The starting design is an 82-residue minibinder that lays its second and third helices against the helical surface of its target, a hemerythrin-like domain-containing protein from Hyphomicrobiales. All structures and binding outcomes described here are computed, not measured.

Target sequence: MKRAHREKLQLCDALERIADALPSVDRLKCLGTANVLVPLLRNIHRYEETIIFPAYEAAVQGSNASVASIPRLRAEHIEDECFADEVTEILLAIGHGETVENAEAIGFMLRGFFESLRRHIAFEREHVLPLIGIPDPG

Starting binder sequence: MRSFSEEFSASSAEDLREFESLAPEYKAVVERIRANDGPDWDRRNELFFAASRIGRRLYRSGRFSAEVAEFYREMYELSRAV

The two are predicted to dock like this:
Amino acid sequence: MKRAHREKLQLCDALERIADALPSVDRLKCLGTANVLVPLLRNIHRYEETIIFPAYEAAVQGSNASVASIPRLRAEHIEDECFADEVTEILLAIGHGETVENAEAIGFMLRGFFESLRRHIAFEREHVLPLIGIPDPG
Amino acid sequence: MRSFSEEFSASSAEDLREFESLAPEYKAVVERIRANDGPDWDRRNELFFAASRIGRRLYRSGRFSAEVAEFYREMYELSRAV
Repeated sequence: MKRAHREKLQLCDALERIADALPSVDRLKCLGTANVLVPLLRNIHRYEETIIFPAYEAAVQGSNASVASIPRLRAEHIEDECFADEVTEILLAIGHGETVENAEAIGFMLRGFFESLRRHIAFEREHVLPLIGIPDPG
Repeated sequence: MRSFSEEFSASSAEDLREFESLAPEYKAVVERIRANDGPDWDRRNELFFAASRIGRRLYRSGRFSAEVAEFYREMYELSRAV
């Protein structure tokens, strides 16, 4: 889990640098990010839904915490993956040399996406990981 | 029956009104976070993500304006400095 969060946060930092540089672009960085974005998220989300969330539900039964967080986190997984598909299309277009005609709109899409990931991670670090104590496989 | 395009246009008008309603509360929430006066990061995120959803719908419909872009960049920059 800690490694998964580190990888997602590194991706957020890369996306932030892309957004801050617009309308200037690094095509190789855009292509590299586009190629890993959705596979990484889907793999991490599958791990969370199959291992982390069941462990959290079990731990909550013995505490004052609420299971209401799980439906929210599952909904965020779905939304973030859909958003990642859109961001991937944007990054591929840039990486293949398409003109950046609306840099402000692209910056908006990138910032909305990586902030959503940061928020999701922050919630898991604050509220989920302390209850389950599952070691992050390195 | 109304066409998909006509229903979508009506929804976009509602989205713009919702967008405009978020700004005062967002700024107030961020000001409280900066001042450490009852900081509420959950509410900041709720408002930021609501604005993000609205902007994404406008983006998909081809109705993403410079005003919308400027507003969301300001929202991001306000909390980034915290």

In helix 2, the binder's R44, R56 and R60 form salt bridges with target glutamates, while F48, F49 and Y59 pack against the surface. F64, in the following loop, and Y72, in helix 3, meet the target's F108. Edits always refer to binder residues. Each variant is built on and compared with the baseline, the best design up to that point.

N45→D replaces a helix 2 asparagine that rests against the target's R119. Carrying this edit, the binder is predicted to bind worse than the baseline. No reliable pose emerges, so the cause is uncertain. A carboxylate might seem suited to an arginine, but the acidic residues nearby on the target may repel it.

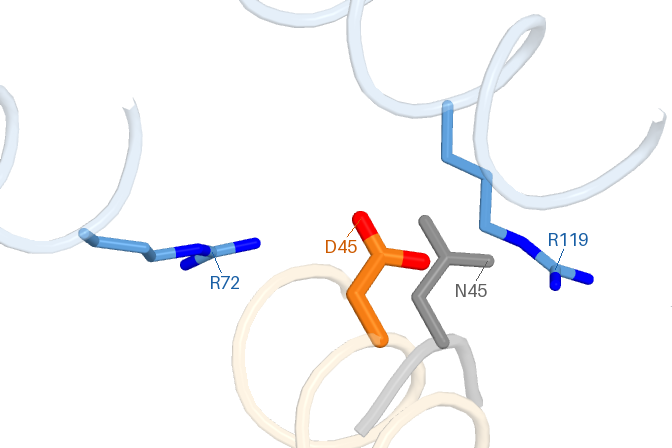
N45→D beside target R72 and R119, with the old side chain gray, the new one orange and target residues blue. Throughout, dashed lines are the polar contacts of just the one model drawn; the text counts only contacts that most of the models share.

R56→K alters a helix 2 arginine that bridges to the target's E79 and E86 and packs against F83, F108 and M109. The computed verdict is that binding worsens, and the variant has no dependable pose. Since lysine keeps the charge, the loss may reflect a poorer fit to this partly nonpolar patch.

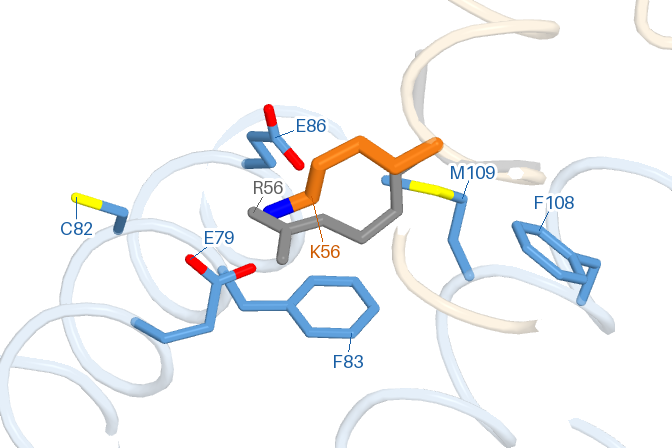
R56→K, laid onto the baseline pose, with target E79, F83, E86 and M109.

R60→N removes another helix 2 salt bridge to the target's E86. Predicted affinity is similar to the baseline's. N60 hydrogen-bonds to the same glutamate, which may be an adequate substitute, although the binder's R44 also loses its bridge to target E115. The edit is not kept.

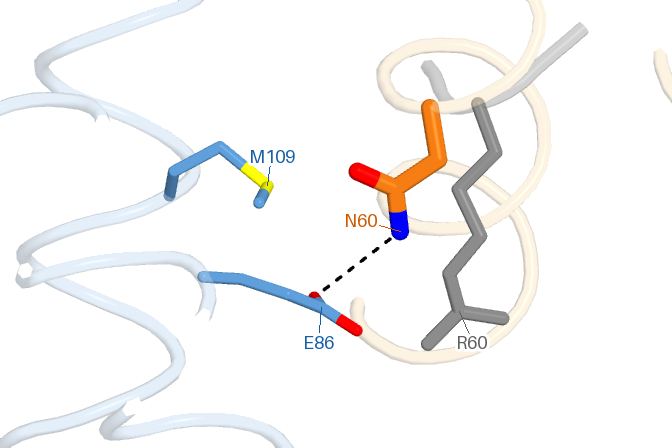
R60→N with target E86 and M109.

N45→S shortens the side chain lying against the target's R119. Modelled binding improves, and the variant becomes the baseline. The pose shifts: S45 hydrogen-bonds to target R72 and E76, and the binder's W41 reaches target S66 and V67, while R44 and F48 give up their contacts with target E115. A small, neutral hydroxyl can partner either charge, which probably suits this site better than asparagine or aspartate.

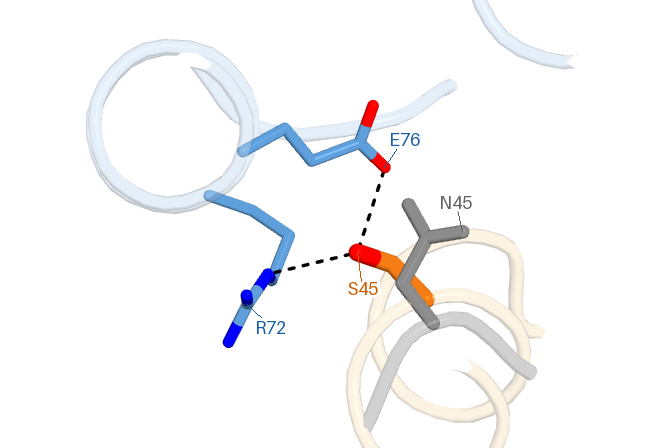
N45→S with target R72 and E76, the old binder laid onto the new pose.

S52→F enlarges a helix 2 serine that only grazes the target's F83. With this edit, the predicted association deteriorates sharply, and the binder cannot be placed with confidence. A rigid aromatic ring may be more than the space between the helices can accommodate.

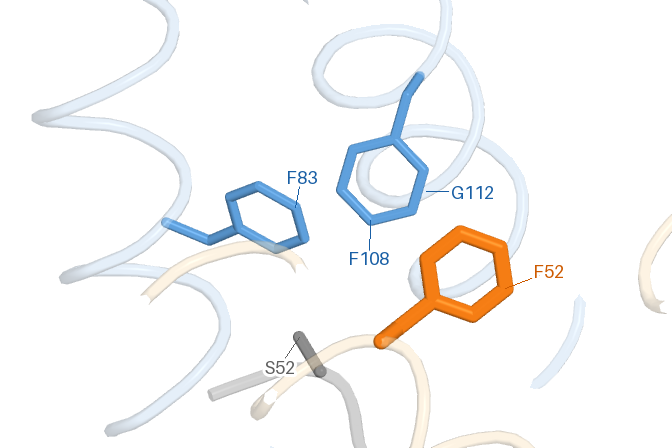
S52→F with target F83, F108 and G112.

Y76→E replaces a helix 3 tyrosine that, in the current pose, packs against the target's G112 and E115 and hydrogen-bonds to the G112 backbone. The variant is expected to bind like the baseline and is set aside. E76 of the binder retains that hydrogen bond and lies against target R111, but it also brings negative charge close to E115. The favorable and unfavorable effects may cancel.

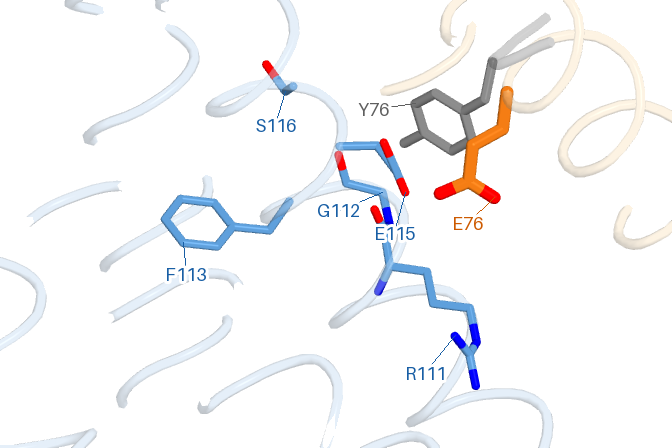
Y76→E with target R111, G112 and E115.

Y72→G strips away a helix 3 ring that packs against the target's F108. The computed verdict is steady binding, and the baseline stands. Glycine scarcely reaches F108, suggesting that the ring is dispensable. Changes elsewhere may compensate: the binder's D42 gains a salt bridge to target R72, even as W41 leaves target S66 and V67.

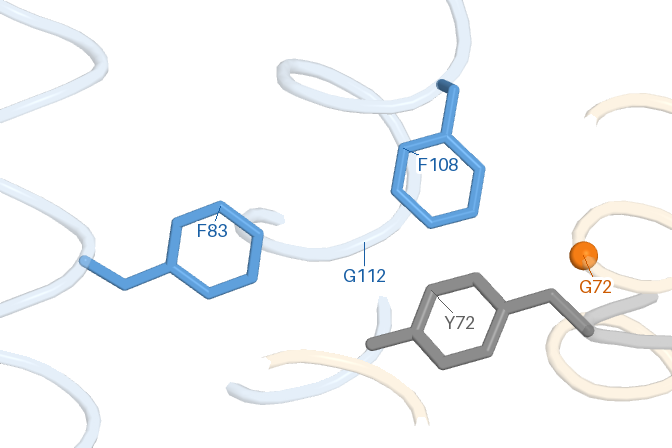
Y72→G with target F83, F108 and G112.

Y76→F removes the hydroxyl from the tyrosine that hydrogen-bonds to the backbone of target G112. Predicted affinity is higher, and the edit joins N45→S in the baseline. F76 packs against target F108 and R111 as well as G112 and E115, and the binder's W41 gains contact with R119. Both tyrosine and glutamate make the backbone hydrogen bond, yet phenylalanine fares better without it, so close nonpolar packing appears to be worth more here.

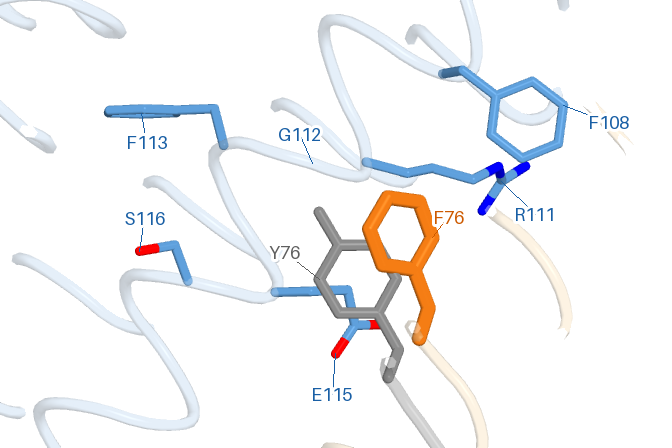
Y76→F with target F108, R111, G112 and E115.

A69→S adds a hydroxyl to a helix 3 alanine resting against the target's E104. Modelled binding holds, and alanine stays. S69 of the binder hydrogen-bonds to E104, but this bond may do little more than replace those both groups make with water.

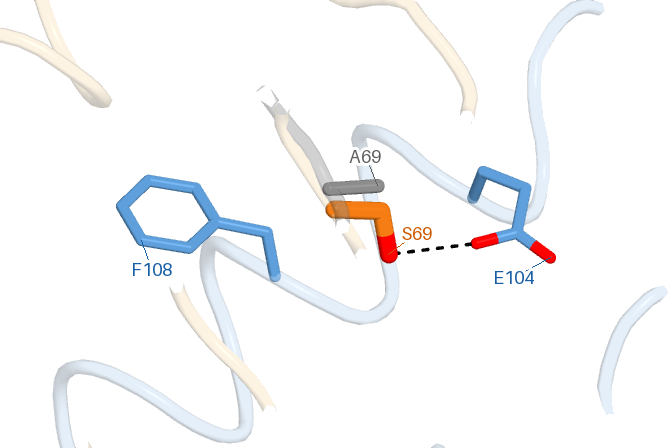
A69→S with target E104 and F108.

R56→I puts a branched hydrocarbon in place of the arginine that bridges to target E79 and E86 and packs against F83 and M109. The predicted association seems to hold, and the edit is not adopted. I56 loses the salt bridges but still packs against F83, E86 and M109. Taken with the lysine result, obtained on an earlier baseline, this suggests that packing matters at position 56 and that positive charge alone is insufficient.

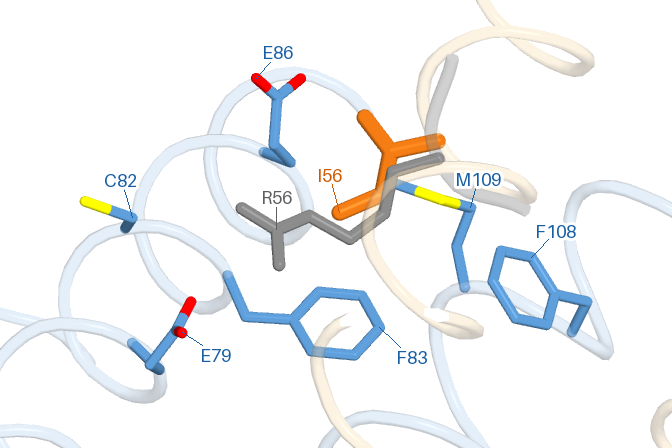
R56→I with target E79, F83, E86 and M109.

F48→V shrinks a helix 2 residue that lies against the target's S116. Carrying it, the binder is predicted to bind far worse than the baseline, and no trustworthy pose is found. The modest contact made by F48 does not explain so large a loss. Valine may leave a cavity, or its β-branched shape may destabilize the helix.

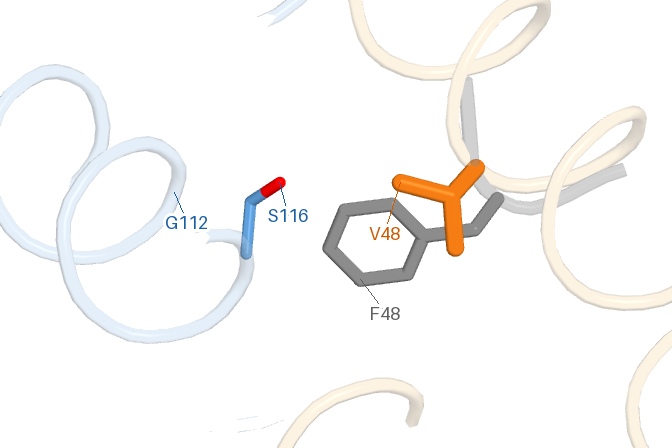
F48→V, laid onto the baseline pose, with target G112 and S116.

Y72→W enlarges the ring that sits against the target's F108. The computed verdict is again steady, so tyrosine remains. W72 extends to target F83 and G112, while several contacts elsewhere lapse, including that of binder F49 with target S116. With glycine and tryptophan both tolerated, this position seems to have little influence on the outcome.

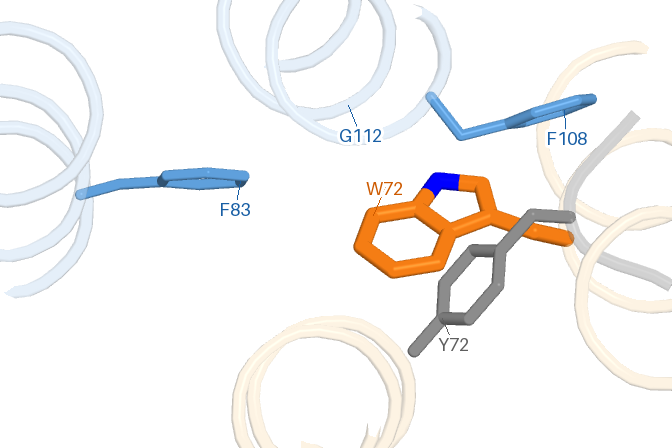
Y72→W with target F83, F108 and G112.

W41→R replaces a helix 2 tryptophan that packs against the target's V67, A68, R119, F123 and H127. Predicted affinity is far lower. Of these partners R41 keeps only F123, and the binder's S45 loses its hydrogen bond to target R72. The broad indole probably anchors this end of the helix, whereas a flexible cation covers the patch poorly and may be repelled by the target's arginines.

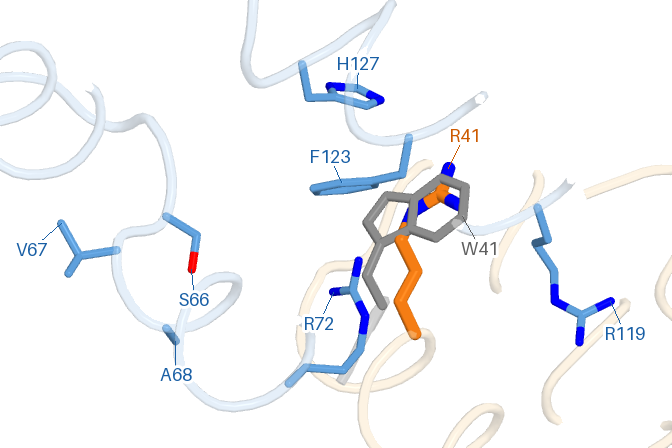
W41→R with target V67, A68, R119, F123 and H127.

S45→E lengthens and charges the serine that hydrogen-bonds to target R72 and E76. Modelled binding worsens. E45 forms a salt bridge with target R119, but it gives up the serine's hydrogen bonds and sits close to the like charge of target E76. Together with the aspartate result, this suggests that an acid is unwelcome here despite the neighboring arginines.

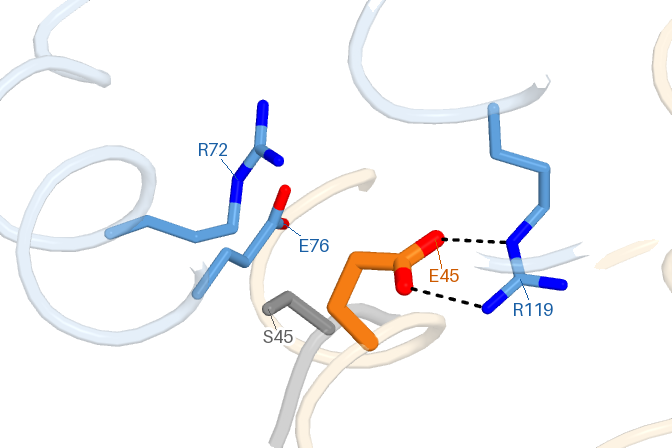
S45→E with target R72, E76 and R119.

S52→L places an aliphatic side chain where serine makes only glancing contact with the target's F83. The predicted association seems to improve, and the edit is carried into the baseline. L52 packs against target F83, F108 and G112. The binder's D42 also gains a salt bridge to target R72, while S45 loses its hydrogen bond to that residue. Leucine plausibly fills a hollow that serine leaves empty and that phenylalanine, tried on an earlier baseline, fits badly.

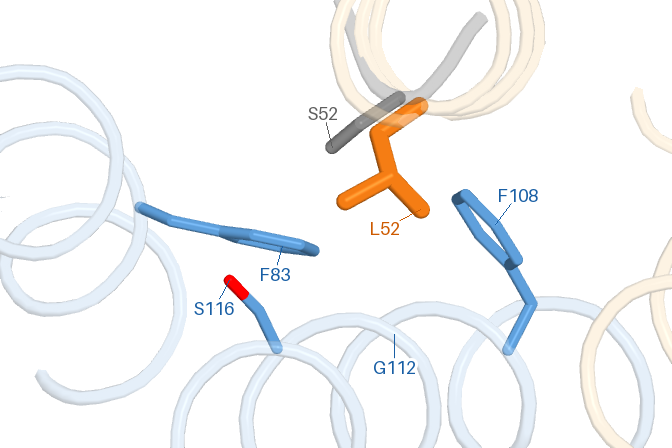
S52→L with target F83, F108 and G112.

A66→H changes a helix 3 alanine that has no consistent contact with the target. The variant is expected to bind like the baseline and is not retained. H66 packs against and hydrogen-bonds to target E104. As with A69→S, a new polar contact with this glutamate brings no evident gain, perhaps because it lies at the rim of the interface.

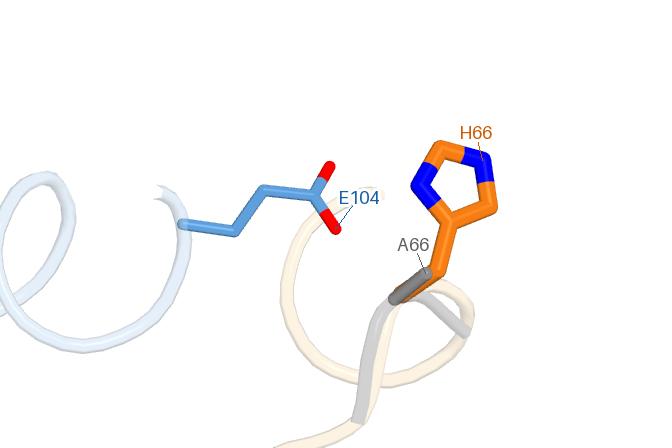
A66→H with target E104.

The best design overall is N45→S + Y76→F + S52→L. It is predicted to bind far better than the starting design, and its interface is modelled with confidence.

Final binder sequence: MRSFSEEFSASSAEDLREFESLAPEYKAVVERIRANDGPDWDRRSELFFAALRIGRRLYRSGRFSAEVAEFYREMFELSRAV

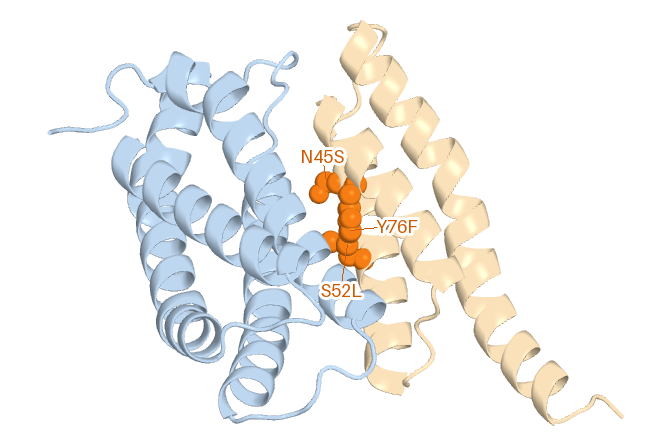
The final complex, with the target pale blue, the binder pale orange and the side chains that differ from the start as orange spheres.

Against this target, the predictions favor nonpolar side chains of the right size over the patch formed by its F83, F108, M109 and G112. On the binder, that means leucine rather than serine or phenylalanine at 52, and phenylalanine rather than tyrosine or glutamate at 76. They also favor keeping the aromatics W41, against target F123, and F48, against target S116, where arginine and valine respectively bring large predicted losses. Position 45, facing target R72 and E76, does best with a small, neutral serine, and acids there are to be avoided.

Binder arginines at 53, 56 and 60 pair with the target's E79 and E86 in the final model, but those tested are individually replaceable: 60 accepts asparagine, and 56 accepts isoleucine, though lysine fares worse. Position 72 tolerates both small and large residues, and added hydrogen bonds from 66 or 69 to target E104 give no clear benefit. Overall, the predictions favor a snug nonpolar center and an aromatic anchor near the start of helix 2 over additional polar contacts at the edges.